# Mutations in an antibody Fv modelled against a bacterial blue copper domain

The target, a bacterial blue (type 1) copper domain-containing protein, was represented by this sequence: MTVRAGTTVTWTNHDEEPHTVAASDGSFHSPGMGTGATFSHLFPATGTFDYVCSIHPMMHGTVVVTS

The starting binder was an antibody Fv with these heavy and light variable domains: VH: EVQLVQSGPEVKKPGASIKVSCRASGYTFTKHGITWVRQAPGQGLEWMGWINIRFGITNSAQKFQGRVTMTTDTSTSTAYMEVRSLRSDDTAVYYCAREYWGSGSDDNREYWGQGTLVTVSS VL: DIVMTQSPLSLPVTLGQPASISCRSSRGLKKFFENTGLNWFQQRPGQSPRRLIHNVSSRASGVPDRFSGSGSRTDFTLKISRVEAEDVGVYYCMQSRYKSPTFGQGTKVEIK

Predicted starting complex, target first:
Amino acid sequence: MTVRAGTTVTWTNHDEEPHTVAASDGSFHSPGMGTGATFSHLFPATGTFDYVCSIHPMMHGTVVVTS
Amino acid sequence: EVQLVQSGPEVKKPGASIKVSCRASGYTFTKHGITWVRQAPGQGLEWMGWINIRFGITNSAQKFQGRVTMTTDTSTSTAYMEVRSLRSDDTAVYYCAREYWGSGSDDNREYWGQGTLVTVSS
Amino acid sequence: DIVMTQSPLSLPVTLGQPASISCRSSRGLKKFFENTGLNWFQQRPGQSPRRLIHNVSSRASGVPDRFSGSGSRTDFTLKISRVEAEDVGVYYCMQSRYKSPTFGQGTKVEIK
Repeated sequence: MTVRAGTTVTWTNHDEEPHTVAASDGSFHSPGMGTGATFSHLFPATGTFDYVCSIHPMMHGTVVVTS
Repeated sequence: EVQLVQSGPEVKKPGASIKVSCRASGYTFTKHGITWVRQAPGQGLEWMGWINIRFGITNSAQKFQGRVTMTTDTSTSTAYMEVRSLRSDDTAVYYCAREYWGSGSDDNREYWGQGTLVTVSS
Repeated sequence: DIVMTQSPLSLPVTLGQPASISCRSSRGLKKFFENTGLNWFQQRPGQSPRRLIHNVSSRASGVPDRFSGSGSRTDFTLKISRVEAEDVGVYYCMQSRYKSPTFGQGTKVEIK
């Protein structure tokens, strides 16, 4: 996903299983997210930010932040 | 380059435990997770568990919860899987595999160990 | 556990001809993190397994483009556009979307 600097991104867990959203560079880490839980992070600076679910194999994504 | 070298074959009696090792080389060990899969003779693949080494989190298949433990030794870049209370239907080839995706990794390729035959017989 | 059912279980093919393998999940695989979590593996005789496809249709590194994956929710397909002798082996689908990843039964591909 691509957003402009200063955007807040929100993740919502629609699954029955818990998830997390954890930045690969350590800049953000959600608590455990049960069904319906949300986690938000403001992206103030440009860059590419990989994130994972720390619980599930192979579950990862990317936020690209542009000016 | 990247290699996963597993411990040699073993013969065990029912009720014993086995600890299979998986020594990784050629990459930063903590950047990729390790998956464990087994295959009984003449049968299909069975997922056993996975470890996220960076976060220290494991996940195992329901049928193995309570008798499988997955650990790592980062000083030797080695993953371990222990199966306790062995039964004859635990006879299988046990594989470790490095997940293709890793945190901050520039190598998106999956690698497999050679397999470890564990035979459980009375 | 989610059951992955493959069809056919045995697939004799002629060299140079296409091959197609079906995989059906007992529960719909809904996307999360833009990932459906449907994977395909190949196991050649006497070898360790090898991932061919992740996320329904993404070929793993080094996998030839004669392999393609498709499908959604419960119904997925692996296709080999022109079978080569090295394609002999057993093919497995696997879901990794939900808590305990599960493999299908396998499809044995043989040259007839």

The site centred on the target's S54–M59 loop and the flanking strand residues V52 and H60, extending to loops between D15 and H29. Initially, heavy CDR-H2 met target S54–P57, CDR-H3 met V52, M58 and H60, and light CDR-L1 covered the surface around V21, Y51 and M59. Numbering is sequential along each chain. All structures and effects described here came from computational prediction of the interface, and none was measured.

## Heavy I57→R/D106→S

The heavy I57→R/D106→S variant scored about level with the starting sequence and was not retained. In CDR-H2, isoleucine had rested against target S54, whereas arginine only grazed S54 and I55. Neither residue at heavy 106 made steady contact. Heavy Y100 gained a hydrogen bond to target H60, without net benefit.

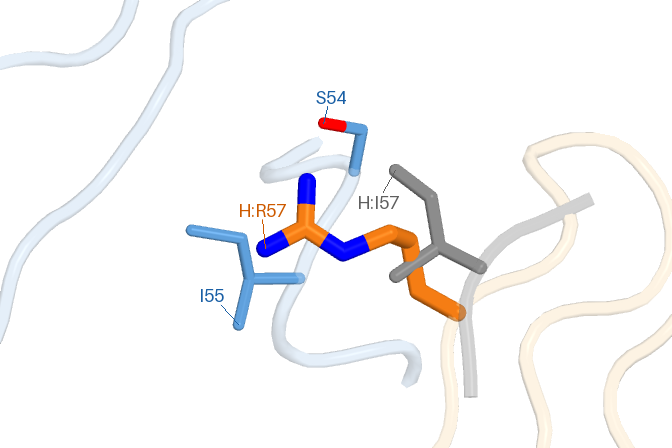
Heavy I57→R beside target S54 and I55, with the old side chain gray, the new one orange and target residues blue. Dashes in these pictures mark polar contacts in a single prediction; the text follows the consensus of the predictions, so the two can differ.

## Light F33→H

Light F33→H was predicted to impair binding, and the parent sequence was kept. This CDR-L1 phenylalanine had contacted target V21, Y51, V52, C53, M59 and H60. The histidine variant could not be placed reliably, but a polar imidazole probably suited this largely hydrophobic patch poorly.

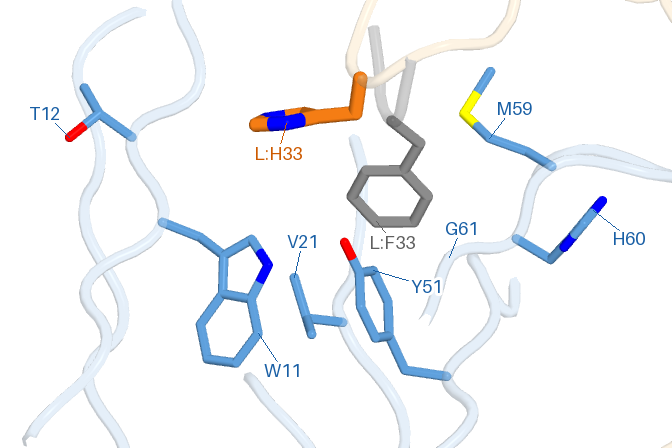
Light F33→H with target residues including V21, Y51, M59 and H60.

## Heavy W50→H/W101→S

The predicted effect of heavy W50→H/W101→S was negative, so the pair was discarded. At heavy 50, histidine kept the contacts with target I55 and P57, lost H56 and bonded to the S54 backbone. At heavy 101, tryptophan's contacts with target V52 and H60 gave way to a hydrogen bond from the serine's backbone to target S24. Polar contacts apparently failed to replace the broad aromatic surfaces, although neither mutation was isolated.

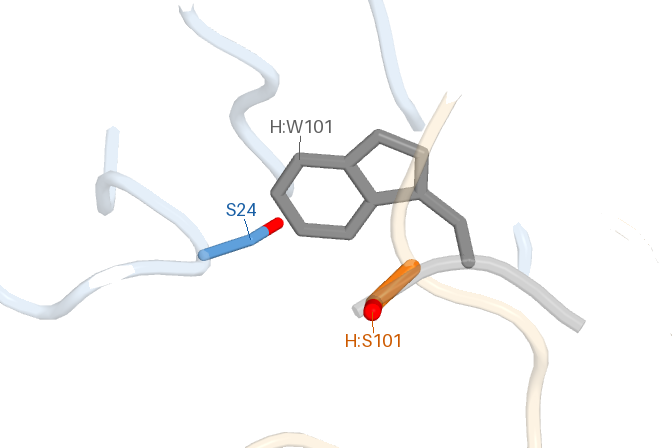
Heavy W101→S near target S24, with the old binder laid onto the new pose.

## Light F33→M

Light F33→M was predicted to improve binding and entered the parent sequence. Methionine retained the contacts with target V21, Y51, V52, C53 and M59, dropping H60. Light N35 now hydrogen-bonded to the target H60 backbone and heavy E99 to the M58 backbone, while heavy W101 left target V52. A flexible hydrophobic chain may have filled the patch while letting neighbouring residues settle closer.

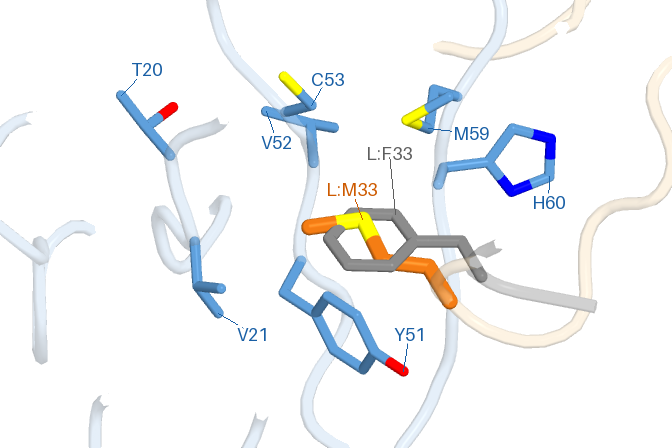
Light F33→M among target residues including V21, Y51, V52, C53 and M59.

## Heavy S103→Y

With heavy S103→Y, the variant scored above the parent sequence and replaced it. The CDR-H3 serine had only brushed target S24, whereas tyrosine lay against V52, plausibly covering nonpolar surface beyond serine's reach. Heavy E99 also gained contact with target P57, and light E34 with target M1. These gains came despite the loss of heavy F55's contact with target A22 and a salt bridge between light R27 and target E16.

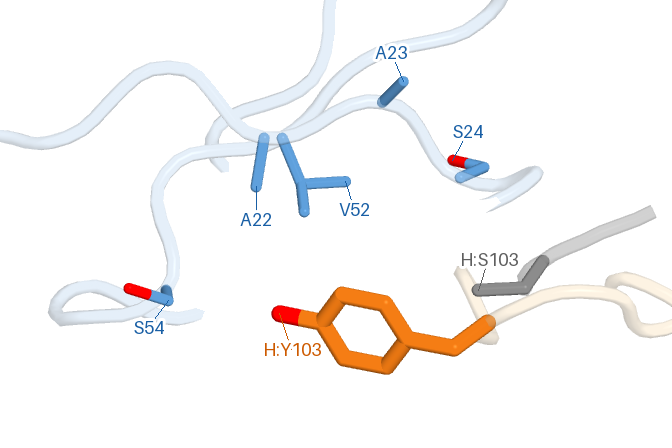
Heavy S103→Y beside target A22–S24, V52 and S54.

## Heavy I57→L/E99→G

Heavy I57→L/E99→G had a strongly negative predicted effect and was rejected. Leucine kept contact with target S54 but lost I55. Heavy E99 had lain against target P57 and M58 and bonded to the M58 backbone, whereas glycine made no stable contact. Removing that side chain seemed the likelier cause, though the pairing left this unresolved.

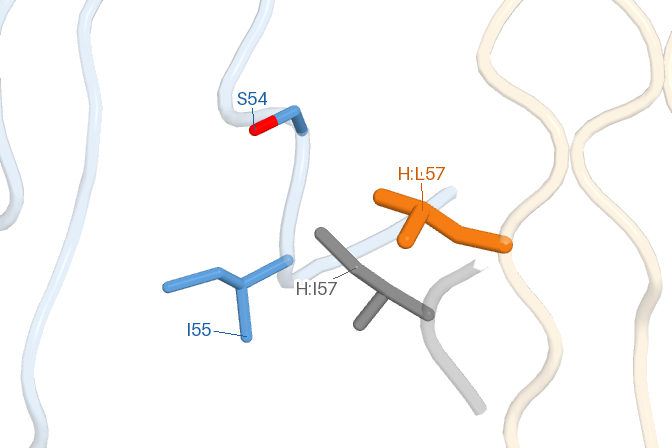
Heavy I57→L next to target S54 and I55.

## Light N35→H

The light N35→H variant scored below the parent sequence, which was retained. Asparagine in CDR-L1 had hydrogen-bonded to the target H60 backbone. Histidine bonded to the M58 backbone instead and touched M58 and M59. The compact amide may have fitted this stretch of backbone better, even though the ring added contacts.

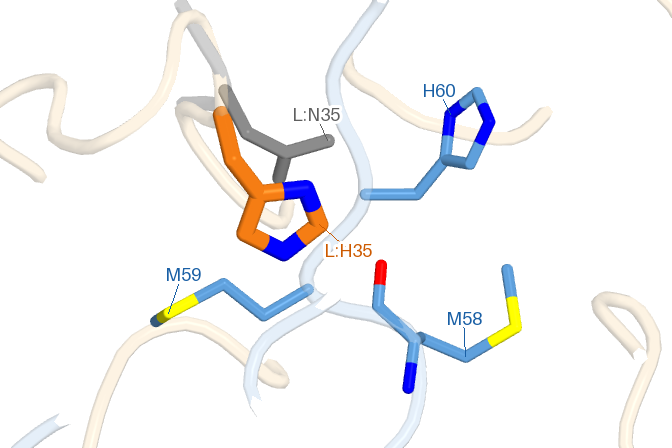
Light N35→H alongside target M58, M59 and H60.

## Light F32→A/Y98→R

Light F32→A/Y98→R was predicted to impair binding severely and was not adopted. Light F32 had rested on target H19 and M59, while light Y98 only skirted target D15 and E17. The variant's pose was too uncertain to assign contacts. Losing the phenyl ring was a plausible cause, but the arginine could also have contributed.

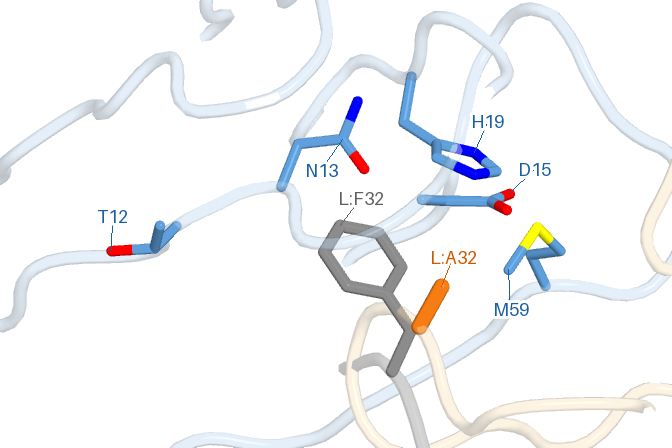
Light F32→A with target T12, N13, D15, H19 and M59.

## Light S96→T

For light S96→T the predicted effect was positive, and the mutation was carried forward. The CDR-L3 serine had scarcely reached target P57 and M58, whereas threonine sat against M58. Its extra methyl group probably filled a small gap beside the methionine while preserving the hydroxyl.

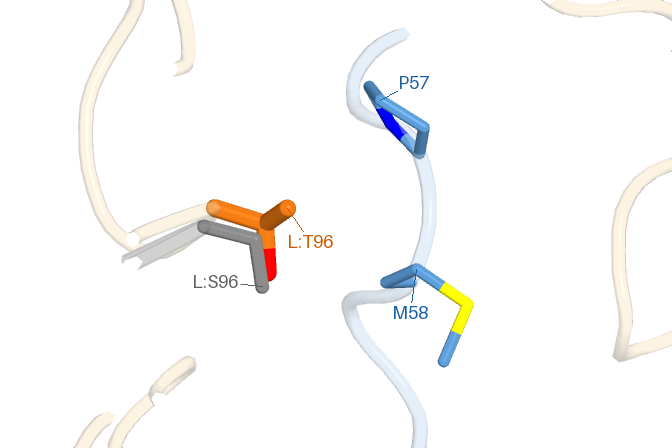
Light S96→T beside target P57 and M58.

## Heavy W101→F/light N39→Q

Combining heavy W101→F with light N39→Q gave a variant that scored far below the parent sequence and was dropped. Tryptophan had contacted target M58 and H60, while phenylalanine kept H60 but traded M58 for D50 and V52. Light 39 remained marginal to target M58 with either amide. Reduced coverage of that methionine may have mattered, but the two effects could not be separated.

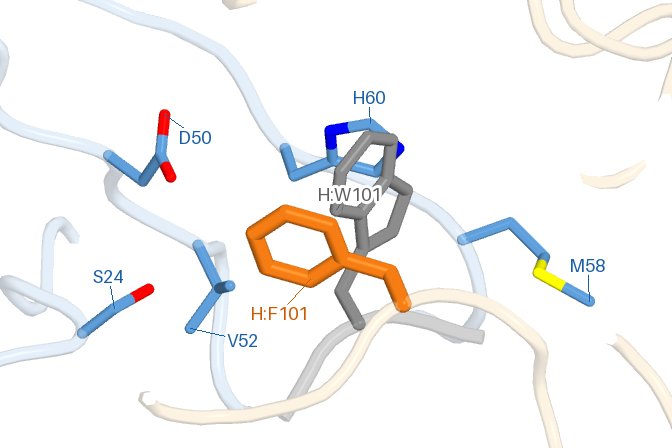
Heavy W101→F with target S24, D50, V52, M58 and H60.

## Light K99→I

Light K99→I had an essentially neutral predicted effect, leaving the parent sequence unchanged. Both residues hydrogen-bonded to target E17 through their own backbone, an interaction that need not depend on side-chain identity. Isoleucine added contacts with target E17 and H56, and light N35 and Y98 gained others, yet these brought no clear advantage.

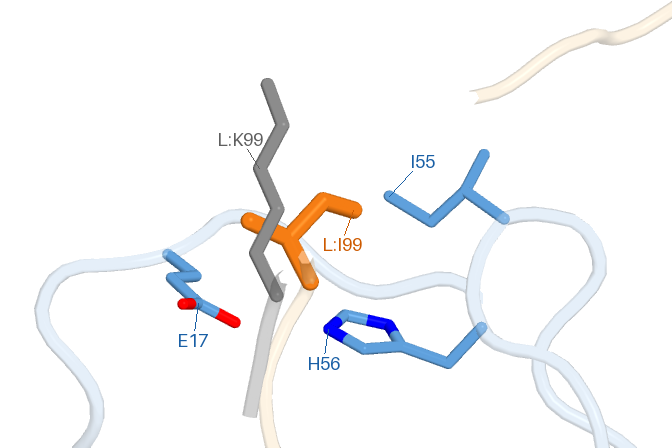
Light K99→I near target E17, I55 and H56.

## Light M33→W

Light M33→W was predicted to impair binding greatly, and methionine was kept. Tryptophan retained target V21 but abandoned Y51, V52, C53 and M59. It lay instead against target W11, T12, H19 and M33, bonding to the T12 backbone. The indole was probably too bulky for the patch that had accommodated phenylalanine and methionine.

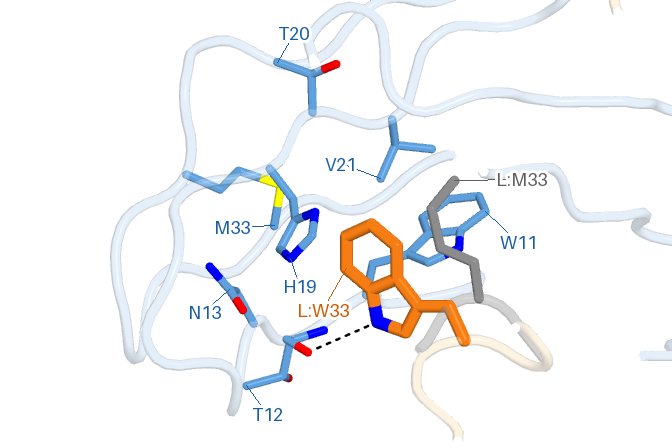
Light M33→W with target residues including W11, T12, H19, V21 and M33.

## Heavy Y103→S

The reversion heavy Y103→S scored far below the parent sequence, so tyrosine stayed. Serine bonded to the target S24 backbone but gave up V52, and heavy G104 lost its backbone bond with target S24. The contacts of heavy E99 with target P57 and light E34 with target M1 also disappeared. New bonds from heavy R54 to target A23 and S24 did not compensate, suggesting that the ring helped seat CDR-H3.

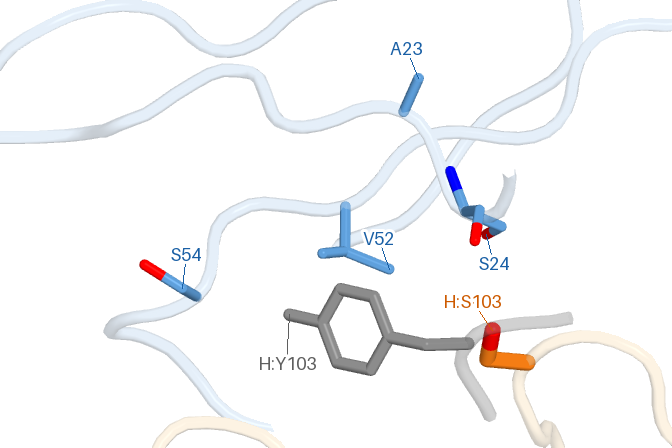
Heavy Y103→S beside target A23, S24, V52 and S54.

## Heavy N59→M/light Y98→I

Heavy N59→M/light Y98→I was predicted to improve binding and became the parent sequence. In CDR-H2, methionine exchanged asparagine's hydrogen bond to the target I55 backbone for contacts with H56 and P57. Light 98 stayed peripheral, with isoleucine just reaching target E17. Light P101 gained target P57, while heavy W50 and I57 lost target S54. Closer nonpolar enclosure of the target proline could explain the gain, although neither mutation was tested alone.

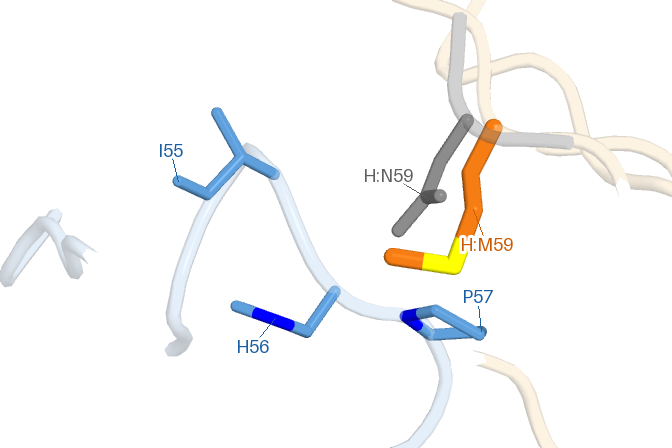
Heavy N59→M next to target I55, H56 and P57.

## Light P101→Y

The predicted effect of light P101→Y was strongly negative, and proline was retained. Both side chains contacted target P57, but the backbone bond from light K99 to target E17 vanished, while light F32 gained target N13. Tyrosine's bulk, or the loss of proline's rigidity, may have distorted CDR-L3.

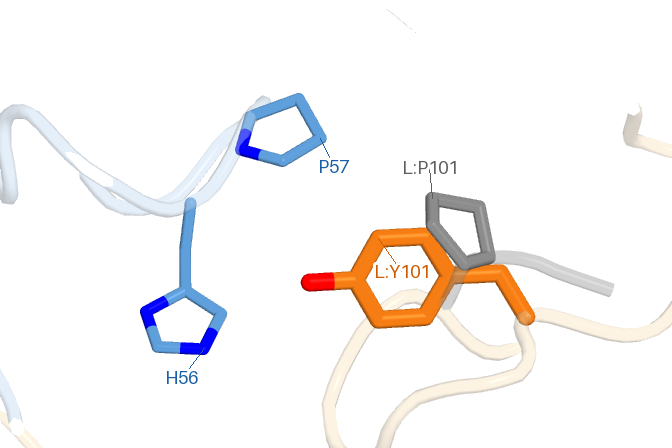
Light P101→Y beside target H56 and P57.

## Accumulated mutations and the target's preferences

The best design combined heavy N59→M/S103→Y with light F33→M/S96→T/Y98→I. It scored far above the starting sequence and had a confidently predicted interface.

Its sequence was: VH: EVQLVQSGPEVKKPGASIKVSCRASGYTFTKHGITWVRQAPGQGLEWMGWINIRFGITMSAQKFQGRVTMTTDTSTSTAYMEVRSLRSDDTAVYYCAREYWGYGSDDNREYWGQGTLVTVSS VL: DIVMTQSPLSLPVTLGQPASISCRSSRGLKKFMENTGLNWFQQRPGQSPRRLIHNVSSRASGVPDRFSGSGSRTDFTLKISRVEAEDVGVYYCMQTRIKSPTFGQGTKVEIK

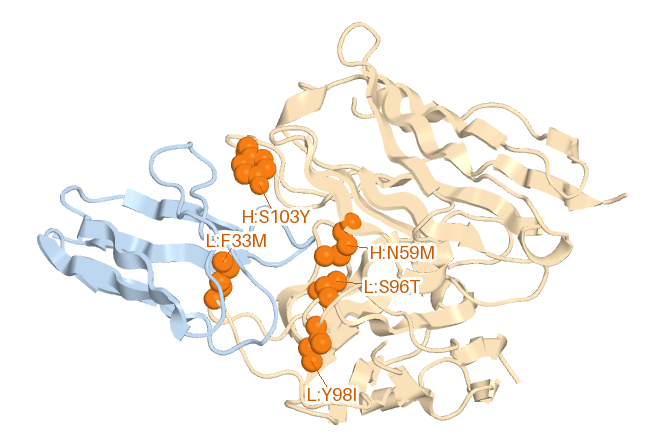
The whole final complex, with the target pale blue, the binder pale orange and side chains that differ from the start as orange spheres.

Overall, the predictions favoured close, appropriately sized nonpolar contacts. Light 33 suited a flexible hydrophobic residue against target V21, Y51 and M59, heavy 103 a tyrosine over target V52, and light 96 a threonine beside target M58. Target P57 was enclosed by heavy W50, E99 and M59 and light P101, with support for the methionine coming only from a paired mutation. Light N35 and heavy E99 supplied hydrogen bonds to the target backbone at H60 and M58.

The predictions argued against histidine or tryptophan at light 33, histidine at light 35, serine at heavy 103 and tyrosine at light 101. Paired mutations also suggested, less firmly, preserving the aromatics at heavy 50, heavy 101 and light 32, along with heavy E99. Additional contacts alone did not reliably improve predicted binding, particularly when they displaced those around target V52 and P57–H60.